Engineer: I have a small three-helix binder to work through, aimed at a plant chaperone DnaJ C-terminal domain-containing protein. DnaJ proteins are co-chaperones that work with Hsp70.
Target sequence: MRREGVDIHSDAEVSYVDAILGTQVKITTVDGPVELKIPAGTQPGTTLLMAKRGVPRLGQPGVRGNHQVHVRVTIPKSLSSEERKLVEELREVTAKAKVGPFRF
Starting binder: MSKSKKREKVREFLEFIEELAEEEGLTVEEYEALKRLYIAAANNGKLSRRDEVIIKAIAKRFSPKDREFIEELLKEFMH

Computed backbone of the complex, before any changes:
């Protein structure tokens, strides 16, 4: 958790599967842990916002900065045999879907 | 609408989108587009086409109740 003025920045690592399907992650904030949804289809490097979860502005306690969460997506360097089979099947399904969008 | 009631509605909407940002996972850009939508509606202003596109895209992910509310606001700016 990094501070930049009244704003807070942190990283959230999600697996490629979780980035595709969507998930929820617990983010440590100045107010304690908060659940943040990572939407399905979240791209690597996406920044999500937790509004008013930053630091109160000096002299204006009702005014707070935000907490920005930088999403990092991990892709495994190796797969088990079973994982490889499932990913290969997913590739096959994805190829069929691309053929389907052509219309006239 | 009185000045006091207008401030109350703005505060209620801001609280709503603050919660929505965490519940739905909104980017900074998406959150700011929602803020501009409400400000435009409250002040009879205009919503940019860019903000309209952003809001339409994210509304598809919302709960039926939240989507209906946002889509109702958008109808005032569909032209």
């Amino acid at each position: 958790m990094r501070r930049e003025g009244v704003d807070i920045h942190s990283d959230a690592e999600v697996s490629y599967v979780d980035a595709i399907l969507g998930t929820q992650v617990k983010i440590t904030t100045v107010d304690g842990p908060v659940e943040l949804k990572i939407p399905a289809g979240t791209q690597p490097g996406t920044t999500l916002l937790m509004a008013k979860r930053g630091v109160p502005r000096l002299g204006q306690p009702g005014v707070r900065g935000n907490h920005q969460v930088h999403v990092r997506v991990t892709i495994p360097k190796s797969l088990s045999s079973e994982e490889r089979k499932l990913v290969e099947e997913l590739r096959e399904v994805t190829a069929k879907a691309k053929v389907g969008p052509f219309r006239f | 609408m009185s000045k006091s009631k207008k401030r109350e509605k703005v505060r209620e909407f801001l609280e709503f989108i603050e919660e929505l940002a965490e519940e739905e996972g909104l980017t900074v850009e998406e959150y700011e587009a929602l803020k501009r939508l409400y400000i435009a509606a409250a002040n009879n202003g205009k919503l940019s086409r860019r903000d309209e596109v952003i809001i339409k895209a994210i509304a598809k992910r919302f709960s039926p109740k939240d989507r209906e509310f946002i889509e109702e606001l958008l109808k005032e700016f569909m032209h």
How does the starting design sit?

Analyst: Mostly through helix 1 and the loop after it, with helices 2 and 3 adding support. The target offers strand residues V34 to K37 and T46 to M50, plus loop residues such as P39, A51, K52 and R53. In the model, binder E18 packs against target A51 and K52 and forms a salt bridge with K52. E22 pairs with R53, packs on M50 and makes a backbone H-bond with K37, while E24 pairs with K37. In the loop, L26 makes a backbone H-bond with L49. On helix 2, V28 rests on L49 and Q68, and Y31 covers L49 and A51. On helix 3, R61 lies against P39. Both the structures and the effects on binding we discuss are computed; none has been measured in a lab.

Engineer: First round: E24L, L26I and Y31L together. Affinity-enhancing, affinity-reducing or neutral?

Analyst: E24L, L26I and Y31L are predicted to be neutral, so the start remains the best design so far. L24 loses the salt bridge with target K37, and L31 still packs on L49 but no longer on A51. I26 keeps the backbone H-bond with L49. Elsewhere, E18 loses its contacts with K52, while A21, E22 and T27 gain packing on L49, V34 and T46. My inference is that the added nonpolar contact roughly offsets the lost charge pairs.

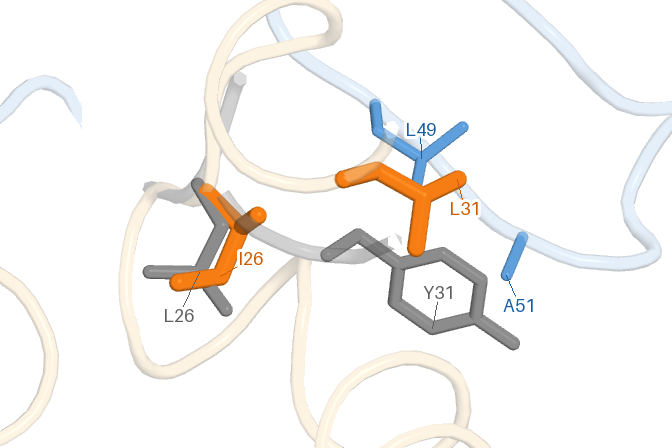
L26I and Y31L near target L49 and A51, with the old side chains in gray, the new ones in orange and the target's residues in blue. Each close-up shows one of several predicted models, with close polar atoms joined by dashes; the discussion ignores those that don't recur across predictions.

Engineer: Next, E22Y on helix 1 with G25E in the loop. Does the pair bring stronger binding than the best design so far?

Analyst: No, E22Y with G25E is predicted to weaken binding by a large margin, and the start stays. E22 had its R53 salt bridge, its packing on M50 and its backbone H-bond with K37; G25 sat lightly near K37, P39 and L48. The model finds no trustworthy placement for the variant, so its new contacts can't be read. Both side chains are much bulkier than those they replace, which may be hard to fit here.

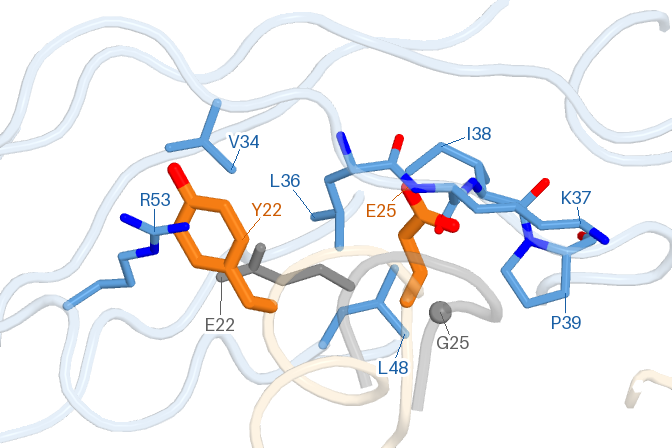
E22Y and G25E laid onto the earlier design's pose, near target V34, K37, P39, L48 and R53.

Engineer: E18T and A21D, both on helix 1. A weaker or a stronger partner?

Analyst: Weaker, and by a lot, in the prediction for E18T with A21D. The start is still the best design so far. E18 had been packing on A51 and K52 and pairing with K52, and A21 lightly touched L36 and L49. Again the model doesn't settle on a reliable pose. Threonine has no charge to offer K52, and aspartate brings one next to two leucines, so either mutation could plausibly hurt.

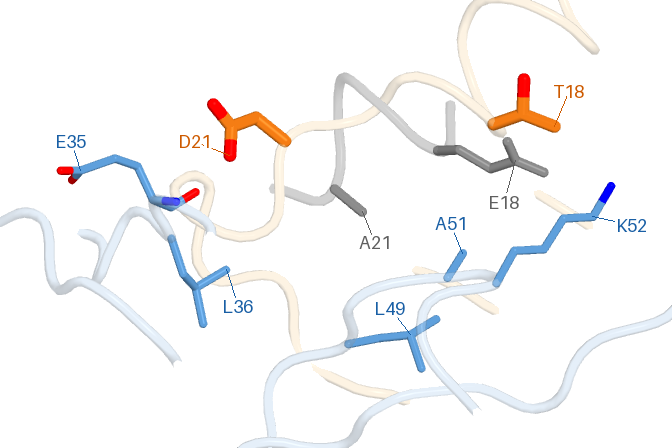
E18T and A21D laid onto the earlier design's pose, near target L36, L49, A51 and K52.

Engineer: E18Q with E22M. Enhancing, neutral or detrimental?

Analyst: Detrimental: E18Q with E22M is predicted to bind worse, so the start is kept. This time the pose is readable. Q18 still packs on A51 and K52 but has lost the salt bridge. M22 keeps the backbone H-bond with K37 and packs on V34, M50 and R53, though its charge pairing with R53 is gone. The loss of E18's charge opposite K52 is a likely contributor, but the round can't separate the two mutations.

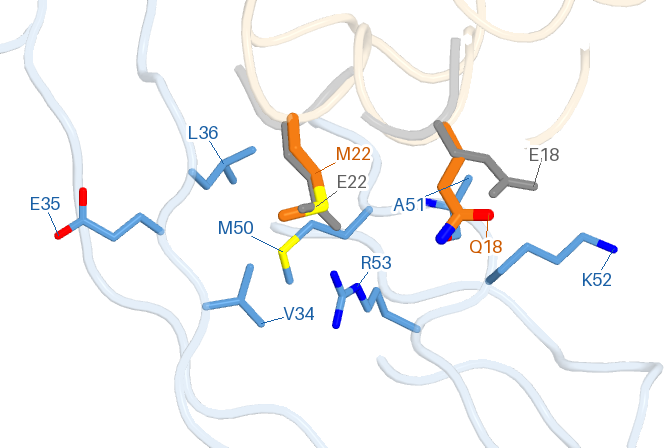
E18Q and E22M near target V34, M50, A51, K52 and R53.

Engineer: T27R in the loop, Y31L on helix 2 and R61H on helix 3. What's the verdict?

Analyst: Unfavourable: T27R, Y31L and R61H together are predicted to bind far more weakly, and the start holds its place. T27 had only light contact with T46, T47, L48 and L49, Y31 packed on L49 and A51, and R61 lay on P39. No dependable pose emerges, so the contacts can't show which mutation matters most. One possibility is that a long, charged arginine suits position 27 badly, where a small threonine sat close to the strand.

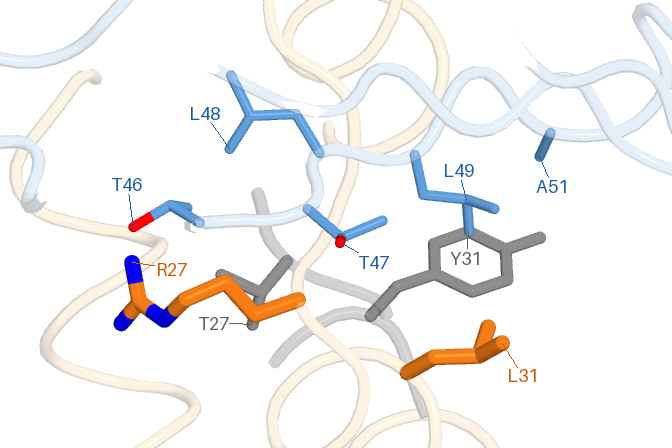
T27R and Y31L laid onto the earlier design's pose, near target T46, T47, L48, L49 and A51.

Engineer: A21S and E22V on helix 1, with K46R in a loop. How would you classify that variant?

Analyst: Affinity-enhancing, by prediction. A21S, E22V and K46R are carried forward as the best design so far. The S21 side chain forms H-bonds to the backbone of L49 and A51, where A21 only grazed the target. V22 gives up the salt bridge with R53 but keeps its packing on M50 and its backbone H-bond with K37. Residue 46 has no steady target contact before or after. Serine's small polar side chain probably helps, though the mutations came as a set.

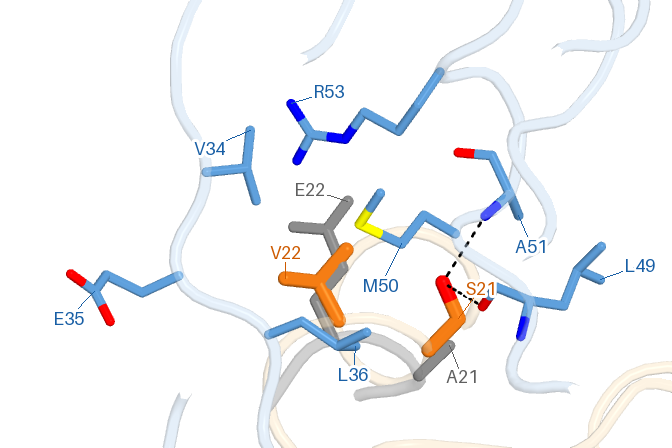
A21S and E22V near target V34, L49, M50, A51 and R53.

Engineer: Now L26P in the loop and V28A at the start of helix 2. Stronger binding than the best design so far?

Analyst: No, L26P with V28A is computed to bind much more weakly, so the best design so far is unchanged. L26 had supplied the backbone H-bond with L49, and V28 had packed on that same leucine. The variant has no pose worth trusting. Proline restricts the backbone, which may disturb that H-bond, and alanine leaves less side chain to cover L49; the round doesn't tell them apart.

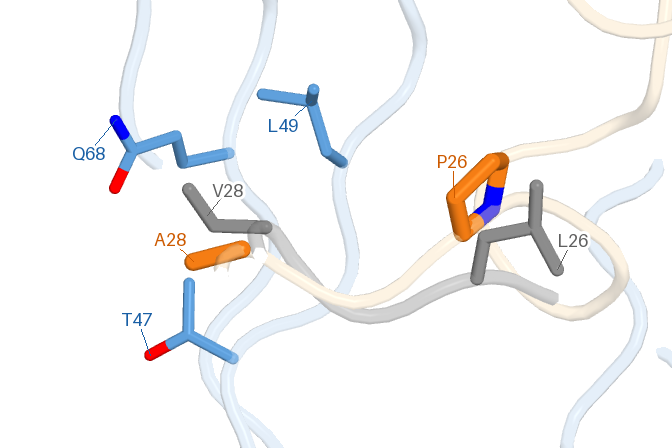
L26P and V28A laid onto the earlier design's pose, near target T47, L49 and Q68.

Engineer: E24D at the end of helix 1, and T27H in the loop. Weaker or stronger?

Analyst: Much weaker, according to the prediction for E24D with T27H, and the best design so far stands. E24 had its salt bridge with K37, and T27 brushed T46 to L49. The model can't place this variant with confidence. Aspartate keeps the negative charge but is shorter, and histidine is larger than threonine, so reach at 24 or crowding at 27 might be the trouble.

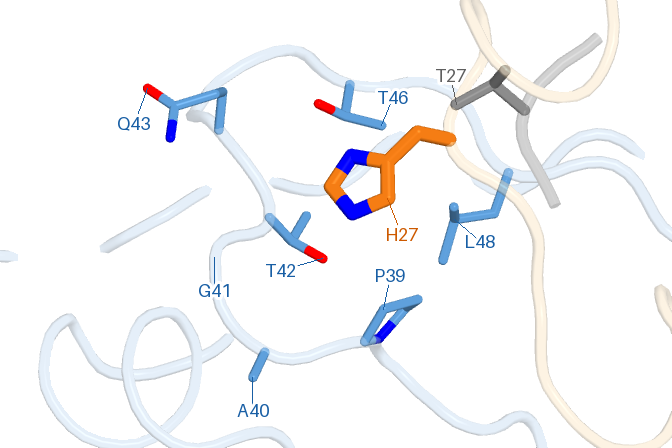
T27H near target P39, T42, T46 and L48.

Engineer: L26Y, along with Y31L again. What is the effect on the interface?

Analyst: Detrimental, with a large predicted loss for L26Y and Y31L. Nothing is carried forward. The L26 backbone H-bond with L49 and the Y31 packing on L49 and A51 can't be traced in the variant, because its pose is uncertain. Y31L was part of the neutral first round, so tyrosine at 26 is the likelier problem, perhaps through its bulk. That remains an inference, since the background has changed.

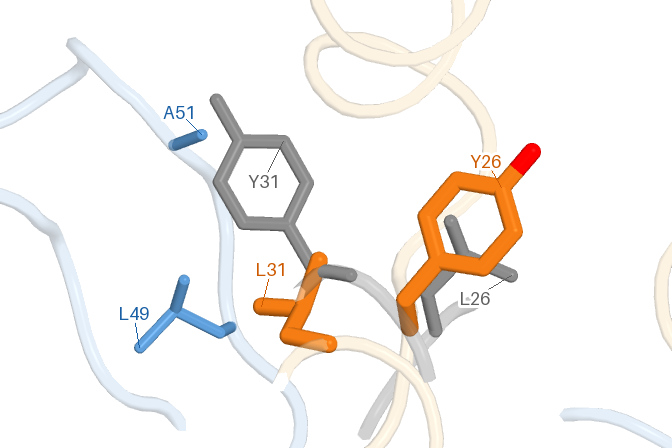
L26Y and Y31L near target L49 and A51.

Engineer: Y31L once more, now with E23D on helix 1. The verdict?

Analyst: Unfavourable, with weaker binding predicted for E23D and Y31L, so the best design so far stays. D23 still only brushes K37, much as E23 did. L31 packs on L49 but loses A51, and S21 loses its H-bond to the backbone of L49. Leucine is smaller than tyrosine and probably covers less of this patch, though E23D can't be ruled out as a contributor.

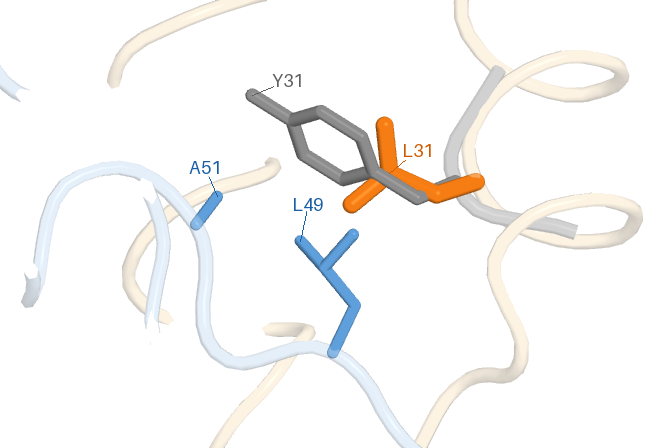
Y31L near target L49 and A51.

Engineer: Y31H, with V53I and I55V on helix 3. Enhancing, reducing or neutral?

Analyst: Affinity-reducing, in the prediction for Y31H, V53I and I55V, and none is kept. H31 still packs on L49 and A51, and residues 53 and 55 have no steady target contact in either version. V22 gains packing on L36, but S21 loses both of its backbone-directed H-bonds, to L49 and A51. Those losses may account for part of the drop; the contacts don't show which mutation causes them.

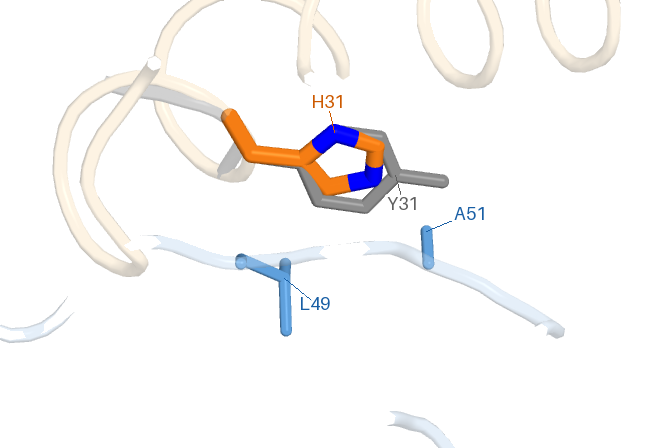
Y31H near target L49 and A51.

Engineer: F16M on helix 1 and K35M on helix 2. Does that give stronger binding than the best design so far?

Analyst: Yes, stronger binding is predicted for F16M with K35M, and both become part of the best design so far. Neither residue has a steady target contact before or after. The changes appear elsewhere: V28 gains a backbone H-bond with T47 and packs on it, and S21 packs on M50 while keeping its H-bond to A51 and losing the one to L49. How two residues away from the interface lead to this, the contacts don't explain.

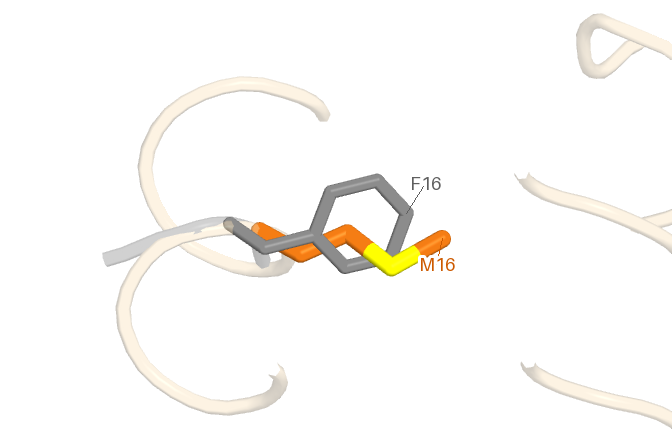
F16M, with no target residue close enough to be drawn.

Engineer: E18N on helix 1 and G25A in the loop. Weaker partner or stronger?

Analyst: Weaker by a wide margin, the model predicts, for E18N with G25A. The best design so far is unchanged. E18 had packed on A51 and K52 and paired with K52, and G25 sat lightly against L36, K37, P39 and L48. No confident placement comes out. Asparagine carries no charge to pair with K52, which fits the loss, but even the small step from glycine to alanine can't be excluded as a cause.

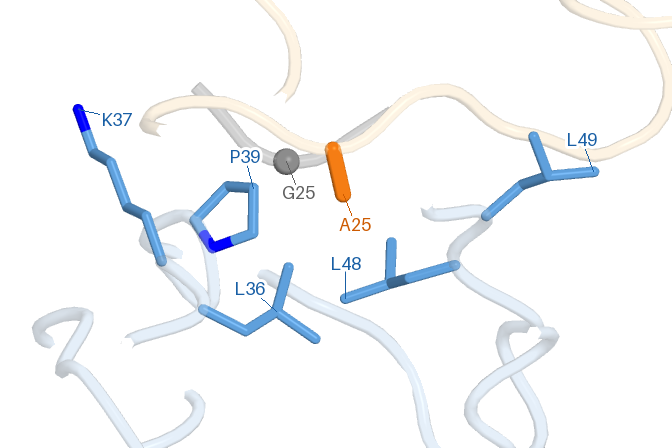
G25A near target L36, K37, P39, L48 and L49.

Engineer: E18R, E23I and E24D, all on helix 1. How do they affect interface affinity?

Analyst: Detrimental, and the predicted loss for E18R, E23I and E24D is large. The best design so far remains. Before the change, E18 pairs with K52, E24 pairs with K37, and E23 lies lightly by K37. The variant's pose is unreliable. Arginine at 18 puts a positive charge opposite the positive K52, so repulsion is a reasonable suspicion, with the other two mutations unresolved.

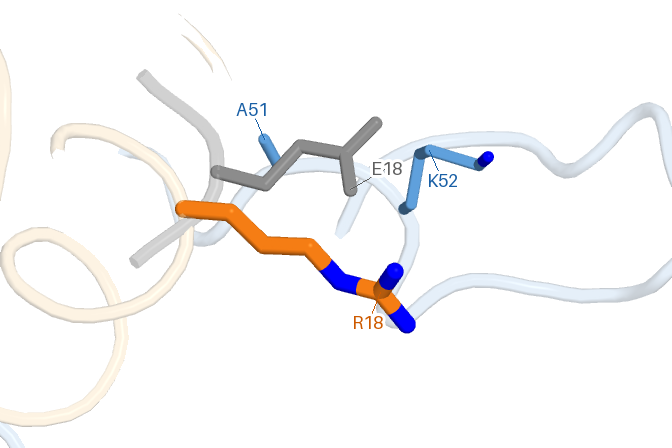
E18R laid onto the earlier design's pose, near target A51 and K52.

Engineer: S21E, G25E and L26W, running from helix 1 into the loop. What's the verdict?

Analyst: Unfavourable: S21E, G25E and L26W together are predicted to weaken binding greatly, and nothing is carried forward. S21 had packed on M50 and H-bonded to the backbone of A51, G25 lay close to the strands, and L26 held its backbone H-bond with L49. The model loses its grip on the pose. All three replacements are much larger, so crowding is the simplest guess, without saying which one matters most.

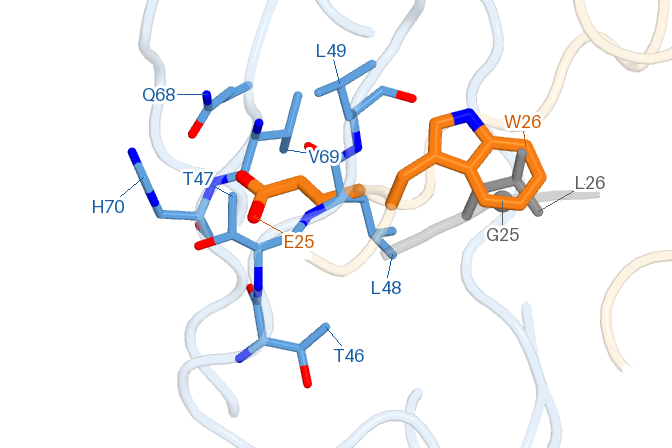
G25E and L26W laid onto the earlier design's pose, near target T46, T47, L48, L49 and Q68.

Engineer: V10L and L14E, further back on helix 1. How do you classify them?

Analyst: Affinity-enhancing, as modelled. V10L and L14E join the best design so far. Neither position has a steady target contact beforehand, and L10 still has none. E14 gains a salt bridge with K52, the same lysine that E18 pairs with. The new charge pair is the likely source of the gain, though V10L arrives with it and can't be dismissed.

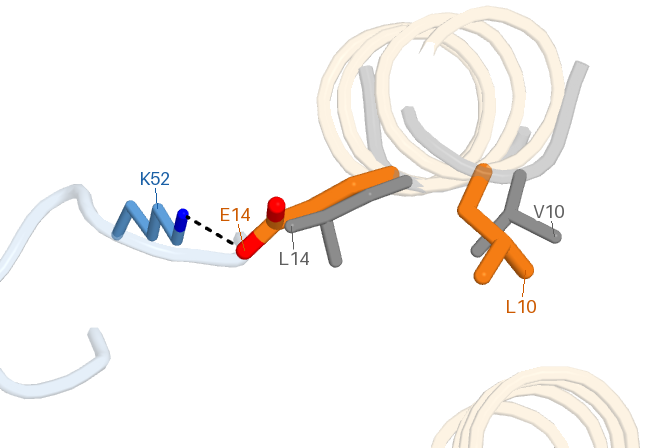
V10L and L14E near target K52.

Engineer: So which design comes out on top?

Analyst: The one just described, carrying A21S, E22V, K46R, F16M, K35M, V10L and L14E. It is predicted to bind far more strongly than the start, with a confident modelled interface.
Best design overall: MSKSKKREKLREFEEMIEELSVEEGLTVEEYEALMRLYIAAANNGRLSRRDEVIIKAIAKRFSPKDREFIEELLKEFMH

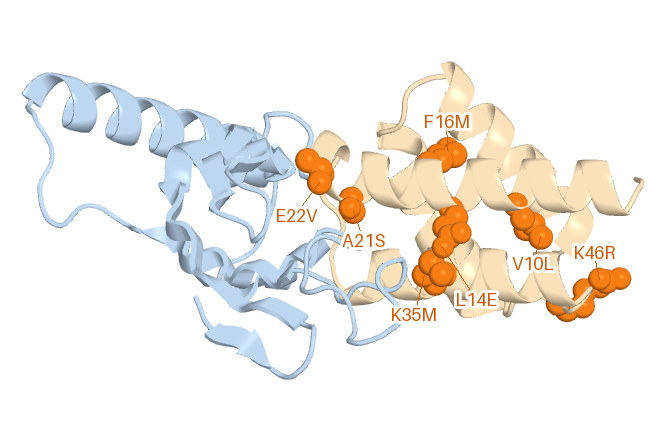
The whole complex, with the target in pale blue, the binder in pale orange and the side chains that differ from the start as orange spheres.

Engineer: What does this target want from a binder?

Analyst: The predictions favor negative charge facing its lysines. Glutamate at 18, and probably at 14, suits K52; every replacement tried at 18 comes with a loss, always alongside other mutations. Glutamate at 24 pairs with K37. Aspartate there appears only in failing sets, yet leucine sits in a neutral one, so that need is less certain.

Position 21 seems to want something small, with serine favored and acidic residues best avoided. At 22, valine does well within its set, packing on V34 and M50 while its backbone bonds with K37; tyrosine and methionine appear in losing pairs.

Around the turn, the predictions favor keeping G25 and T27, and leucine at 26, where isoleucine is also tolerated. Proline and large aromatics at 26 are poor bets. Valine at 28 covers T47 and L49, and tyrosine at 31 covers L49 and A51; leucine at 31 ranges from neutral to harmful depending on its company. R61 against P39 looks worth keeping, but it is tested only once, within a failing trio.